# A minibinder against a Pseudomonas tetratricopeptide repeat protein

The binder covered a largely hydrophobic patch on a Pseudomonas tetratricopeptide repeat protein, formed by neighboring helices and their loops and bordered by charged side chains. Every structure and outcome described here was computed, not measured.

Target sequence: MSESDFRDIKRQLIRYLSSGLDEKAVDYFKERSHSLSESTFAECLGDICFYQRDFAQAIKHYEVATQLAPGQVIARYLFLAGVSNERASNYVEAFKYYQAAIEAEPSFVDTYLELGAMLVKVGDLEGALQCYEDAIEIEPADLASHESLASILAELRRRTPEKYADKYSASKATVEKMRRSGKSTPSNRHAAW

Starting binder: PPYRGGKLGRLYDRYEARRDDEDEEEDDEAFNRILRAIANGELDDFDDDEDDFERLMRAYRRR

Predicted starting complex, target first:
Amino acid sequence: MSESDFRDIKRQLIRYLSSGLDEKAVDYFKERSHSLSESTFAECLGDICFYQRDFAQAIKHYEVATQLAPGQVIARYLFLAGVSNERASNYVEAFKYYQAAIEAEPSFVDTYLELGAMLVKVGDLEGALQCYEDAIEIEPADLASHESLASILAELRRRTPEKYADKYSASKATVEKMRRSGKSTPSNRHAAW
Amino acid sequence: PPYRGGKLGRLYDRYEARRDDEDEEEDDEAFNRILRAIANGELDDFDDDEDDFERLMRAYRRR
């Protein structure tokens, strides 16, 4: 099976899953599964589980996929491995996984949000600031990202007012403006298991 | 946009560049103990001053 054929199958599968059309996604996958390698079959099963929010099973399928094809890079697996390690308080491992996930898929906003939250937890407010600025660059209308940014800047301004006062004022004004307009994009769901 | 790094990233990069491959797992665990102490409120956050971090690593590393 060519890589372009797999990319087309995966693109359509993800389109069904992200649209909430789970039955269509599973039917489509079953119709195409005979043309998949064992590794790409396992990857697609992981994607189905991921969008159904069954993250324990998603990880298991992605692990099978990577074992069958060493060197395969699956951004969603790297993200979930990061979340799993963070929940176990393995922060160094989580940090490594989140960075790898960002390298694999720079536009996956959820990675920046989870890494930012972890960095707040371990006291790296400047790193968290960068994560939320990146998340906003990808999804500018996400109110939660702007609120998180303003919260971090409030603390950074207390510590180093000359460096952060202007950024803080701008972030506060942006949050107030967004709240008055009622405009926001739907936020991406976090891995909240 | 790629992650640009922060204090944790800078300390991790410096630390990884210096450590011995055979001690990697013990050193990661010491680093994790420091981070857990900060997350639990048992330790104030740390400066990325190299001398202060080295003292913390020695204090948190097990024999």

Residues numbered up to 63 belong to the binder, and all higher numbers to the target. Each variant was built on the incumbent, the best design so far, and compared with it.

## Helix 2 and the target's Ser89–Glu93 stretch

G9A+A39I was predicted to be neutral, and the incumbent stayed. In helix 1, alanine only grazed the target's Phe95 and Asp124, as glycine had. In helix 2, Ile39 kept alanine's contacts with Tyr91 and Lys121 and also reached Val122, to no net gain.

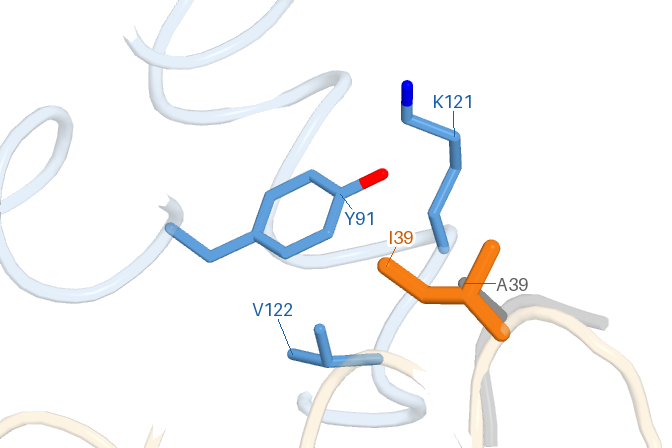
A39I beside target Tyr91, Lys121 and Val122, with the old side chain gray, the new one orange and target residues blue. These views use one predicted model apiece and draw its polar contacts as dashes; the description keeps to bonds found in a majority of the models.

N32L+R36L was computed to be strongly unfavorable, leaving no reliable pose. Asn32 had hydrogen-bonded to Glu93 and the backbone of Tyr91 and Val92, and Arg36 to Asn90 and the Ser89 backbone. Leucine side chains cannot make these bonds, a likely cause.

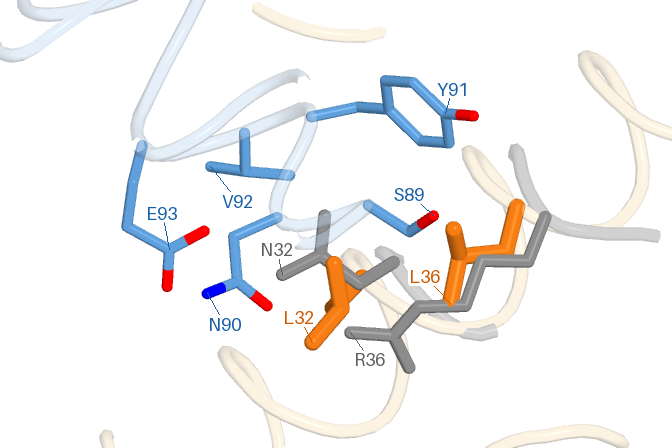
N32L+R36L laid onto the earlier pose, near target Ser89 through Glu93.

## The N-terminal loop and helix 2

The calculation heavily disfavored Y3S+N32W and could not place it with confidence. Serine removed a loop ring that had rested against Phe95, Leu115, Leu119 and Cys131, while tryptophan put bulk into Asn32's close polar network. Either could have been responsible.

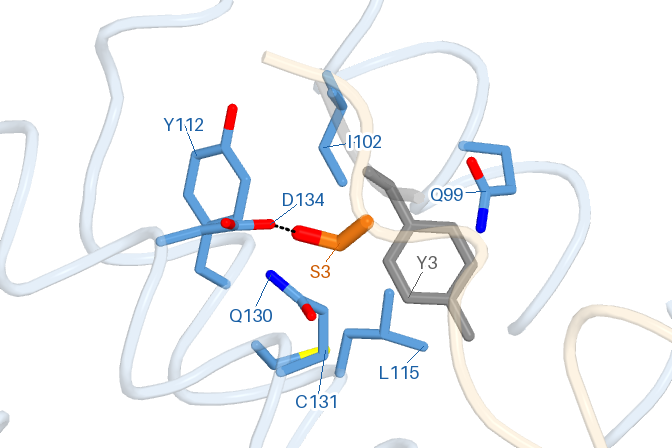
Y3S among target Gln99, Ile102, Leu115 and Cys131.

Y3H+I38V was predicted to be beneficial and became the incumbent. His3 gave up tyrosine's hydrophobic contacts and lay against Gln99, while the smaller Val38 still met Val122. These contacts did not explain the gain, but showed that tyrosine's packing was dispensable.

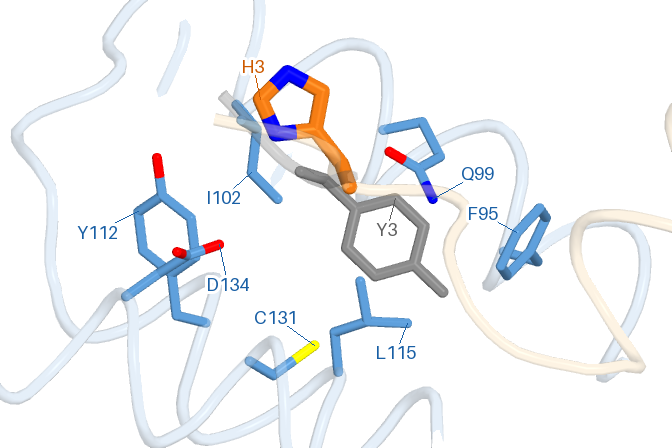
Y3H near target Phe95, Gln99 and Leu115.

## The nonpolar face of helix 2

F31I+L35K was predicted to be very harmful, and no dependable complex emerged. Phe31 had covered Val92, and Leu35 had touched both Tyr91 and Val122. Losing the ring and introducing a charge probably suited this nonpolar surface poorly.

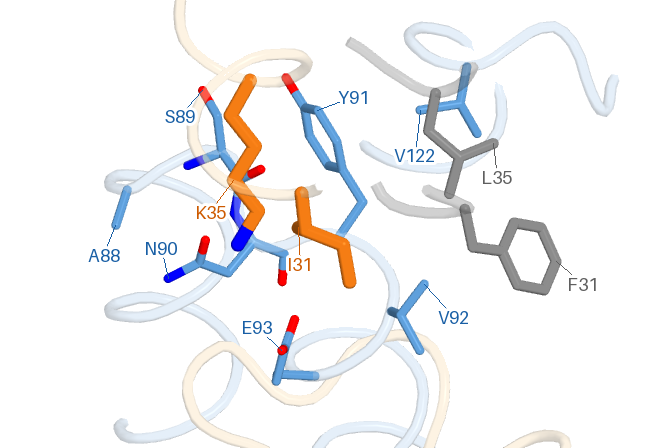
F31I+L35K laid onto the earlier pose, near target Tyr91, Val92 and Val122.

L35A+R36E+V38F was computed to be highly unfavorable, with its placement uncertain. Alanine shortened the side chain facing Tyr91 and Val122, glutamate removed arginine's hydrogen-bond donors near Ser89 and Asn90, and phenylalanine may have crowded Val122. Their effects could not be separated.

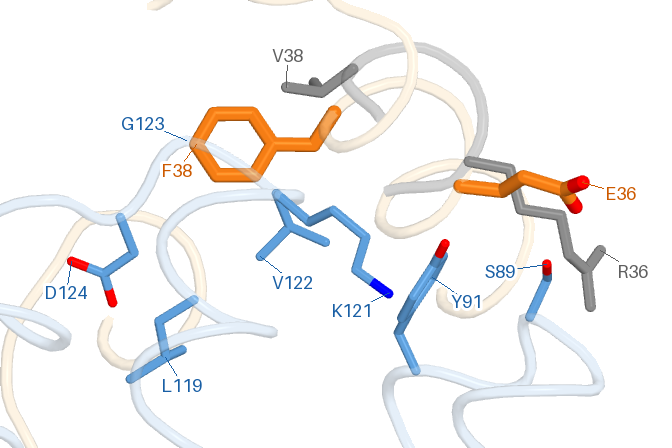
R36E+V38F laid onto the earlier pose, near target Ser89, Tyr91 and Val122.

## Contacts around the target's Asp124 and Val92

K7P+D28L+D51E was favored by the calculation and carried forward. In helix 1, Pro7 lay against Asp124 and Glu126, without Lys7's backbone hydrogen bond to Asp124. In helix 2, Leu28 packed against Val92 and Glu93, giving up aspartate's salt bridge to Lys96 but removing a like charge beside Glu93, plausibly a good trade. Position 51, in helix 3, made no lasting contact either way. Elsewhere, Asp45 regained a salt bridge to Arg159 and His3 left Gln99.

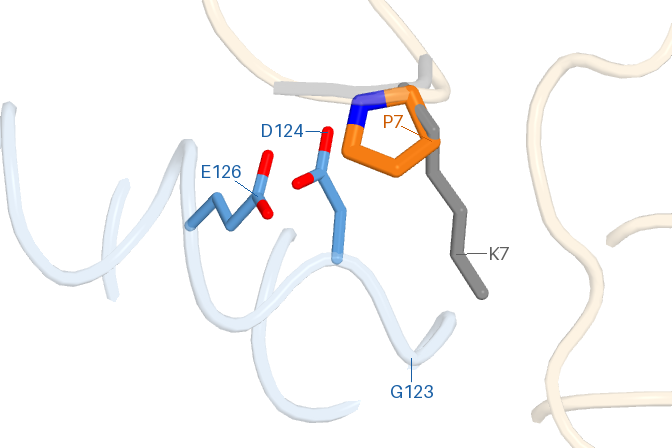
K7P beside target Gly123, Asp124 and Glu126.

L28M+L35Q was predicted to be severely deleterious and yielded no trustworthy pose. Methionine kept the position facing Val92 and Glu93 nonpolar, whereas glutamine brought a polar amide to Tyr91 and Val122. Every replacement of Leu35 had fared badly, suggesting a need for its hydrophobic bulk, though none was made alone.

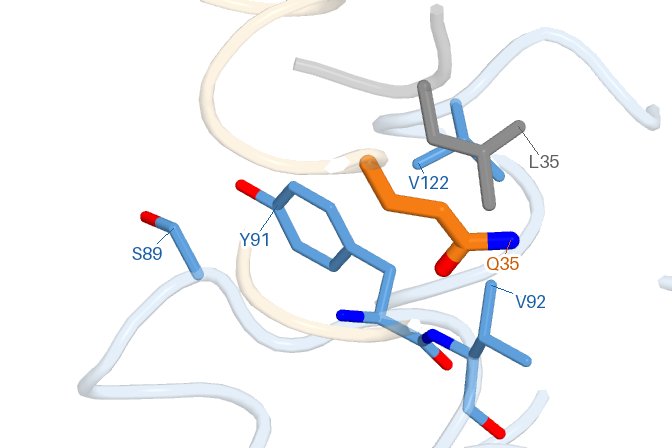
L35Q laid onto the earlier pose, near target Tyr91, Val92 and Val122.

H3F+L8M+Y15F was strongly disfavored by the calculation, which found no convincing placement. His3 and Tyr15 had only brushed the target, but Leu8 had nestled against Phe95, Leu119 and Asp124, hydrogen-bonding to the last through the backbone. Methionine may have fitted less snugly than branched leucine, although the other substitutions could also have mattered.

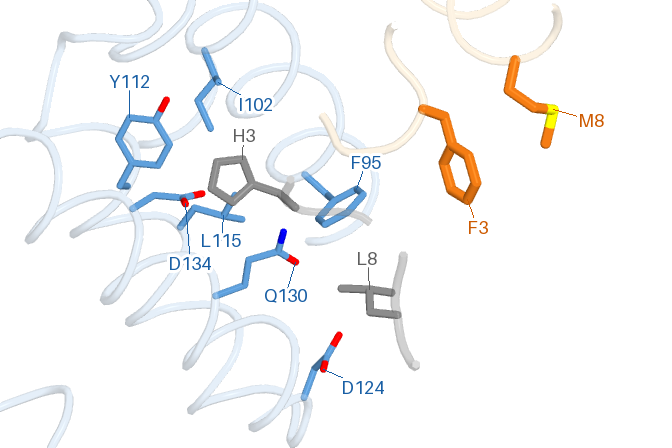
H3F+L8M laid onto the earlier pose, near target Phe95, Leu115 and Asp124.

## The margins of the interface

R14Y+F46I was predicted to be helpful and took over as incumbent. Neither arginine nor tyrosine at helix 1 position 14 held a steady target contact, and loop residue Ile46 merely skimmed Val122, like phenylalanine before it. The contacts offered no explanation; an effect on the binder's own fold was possible.

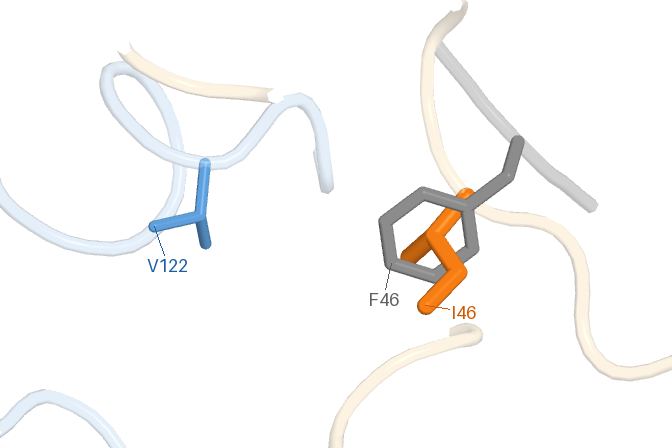
F46I near target Val122.

H3Y+P7R+L28D was computed to be markedly unfavorable. Tyr3 traded histidine's Gln99 contact for Ile102, Leu115, Leu119, Cys131 and a hydrogen bond to the Gly127 backbone. Arg7 replaced proline's packing on Asp124 with a backbone hydrogen bond. Asp28 still touched Val92 and restored the Lys96 salt bridge, but put negative charge beside Glu93 again, while the binder's Arg19 approached the like-charged Lys96. Repulsion may have outweighed the added contacts.

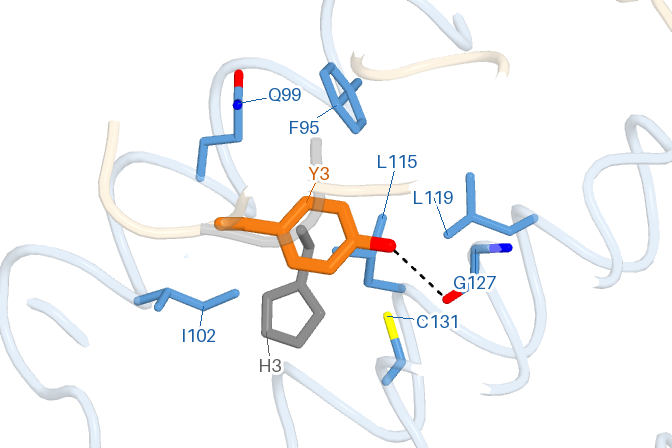
H3Y among target Ile102, Leu115, Leu119, Gly127 and Cys131.

## Helices 1 and 2 and the flanking loops

Y12I+V38N was predicted to be highly deleterious, without a credible pose. The Tyr12 ring in helix 1 had spanned Val92, Phe95 and Lys96, which isoleucine probably could not match. Asparagine also set a polar group where valine had met Val122.

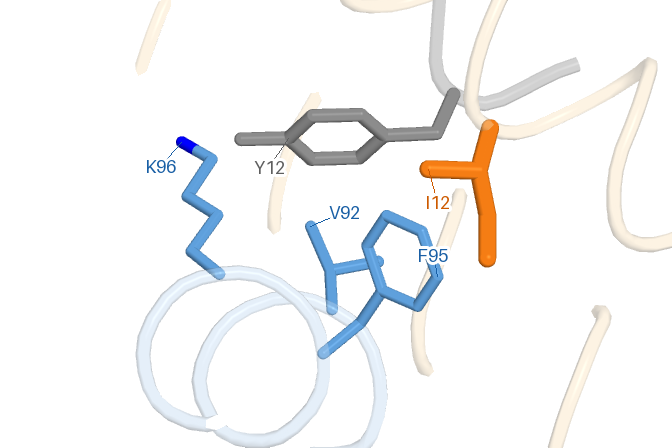
Y12I beside target Val92, Phe95 and Lys96.

The calculation sharply disfavored N32M+I46V and left its position unresolved. Ile46 had scarcely reached Val122, so the likelier cause was methionine's inability to reproduce Asn32's hydrogen bonds to Tyr91, Val92 and Glu93. That reading also fitted the leucine and tryptophan variants.

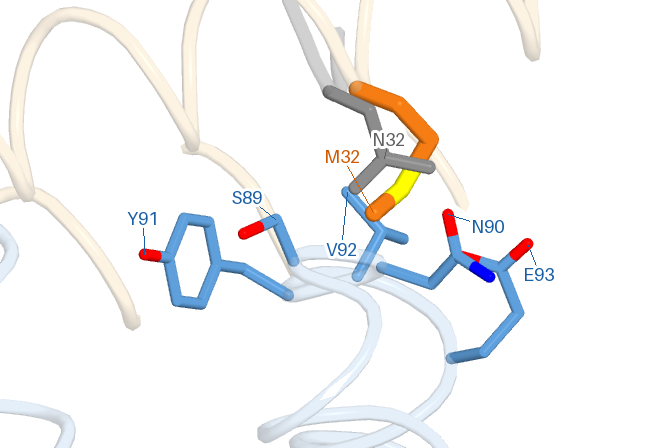
N32M laid onto the earlier pose, near target Ser89 through Glu93.

Y12R+R36M+D45Y was predicted to be very harmful. Arg12 only glanced off Phe95 and Gln99, losing tyrosine's packing. Met36 still lay against Ser89 and Tyr91 but lacked arginine's hydrogen bonds, and Tyr45 lost aspartate's Gly123 contact and Arg159 salt bridge. The binder's Leu8 let go of Asp124, and Arg10 of Glu126. New contacts from Leu11 to Val92 and from Asn32 to the Ser89 backbone apparently did not compensate.

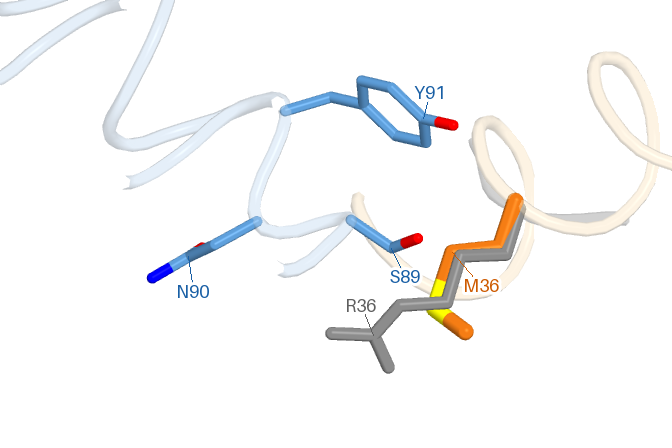
R36M beside target Ser89, Asn90 and Tyr91.

R4F+G6K+P7F was computed to be strongly unfavorable. Loop residue Arg4 had been marginal, but Phe4 settled against Phe95 and Leu119, while Leu8 lost both contacts and its backbone hydrogen bond to Asp124. Lys6 stayed peripheral, like glycine, and Phe7 lost proline's Asp124 contact. Although Gly5 and Tyr15 gained hydrogen bonds to Asp124 and Lys96 respectively, the new ring seemed to have displaced Leu8 at a net cost.

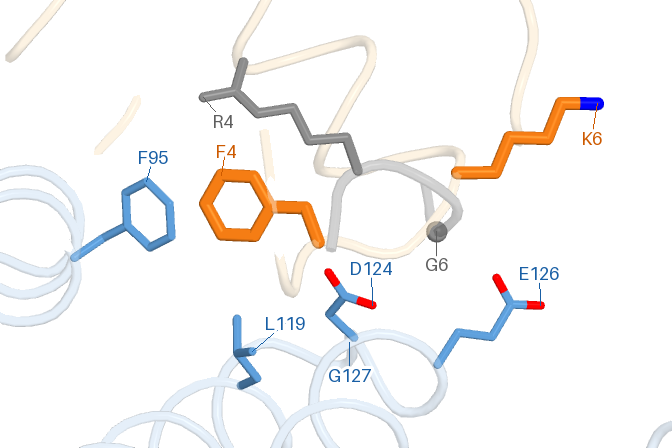
R4F+G6K with the old binder laid onto the new pose, near target Phe95, Leu119 and Glu126.

Y12Q+V38I+D45N was predicted to be severely deleterious, and its pose was unreliable. Glutamine removed the ring over Val92, Phe95 and Lys96, and asparagine removed the charge paired with Arg159. Isoleucine had already met Val122 in the starting design, making it the least likely cause.

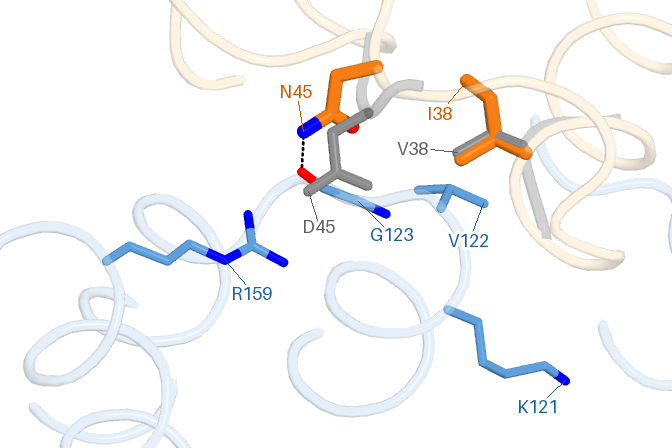
V38I+D45N near target Lys121, Val122, Gly123 and Arg159.

## What the predictions favor on this surface

The best design carried Y3H+K7P+R14Y+D28L+I38V+F46I+D51E. It was predicted to be far better than the start, with a confidently modelled interface.

Final binder: PPHRGGPLGRLYDYYEARRDDEDEEEDLEAFNRILRAVANGELDDIDDDEEDFERLMRAYRRR

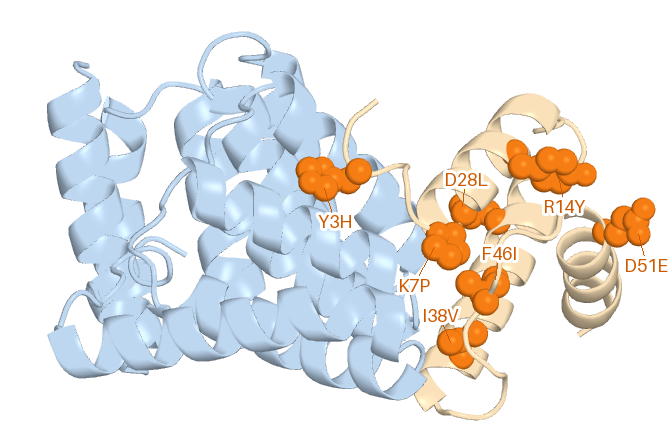
The final complex, with the target pale blue, the binder pale orange and side chains differing from the start as orange spheres.

Because substitutions came in groups, each position's preference remained an inference. The predictions favored a nonpolar center: binder Leu8 against Phe95 and Leu119, aromatic Tyr12 across Val92, Phe95 and Lys96, Phe31 on Val92, Leu35 on Tyr91 and Val122, and a small aliphatic residue at 38 on Val122. Around it, they favored hydrogen bonding from Asn32 and Arg36 to the target's Ser89–Glu93 stretch, with Asp45 pairing with Arg159 and Arg10 with Glu126. The preferred combinations also had histidine at 3, proline at 7 beside Asp124, and leucine rather than an acid at 28 beside Glu93.

The calculations argued against polar or small residues at 35, nonpolar replacements at 32 or 36, loss of the ring at 12, and bulky loop residues competing with Leu8. Extra contacts alone did not signal better predicted binding.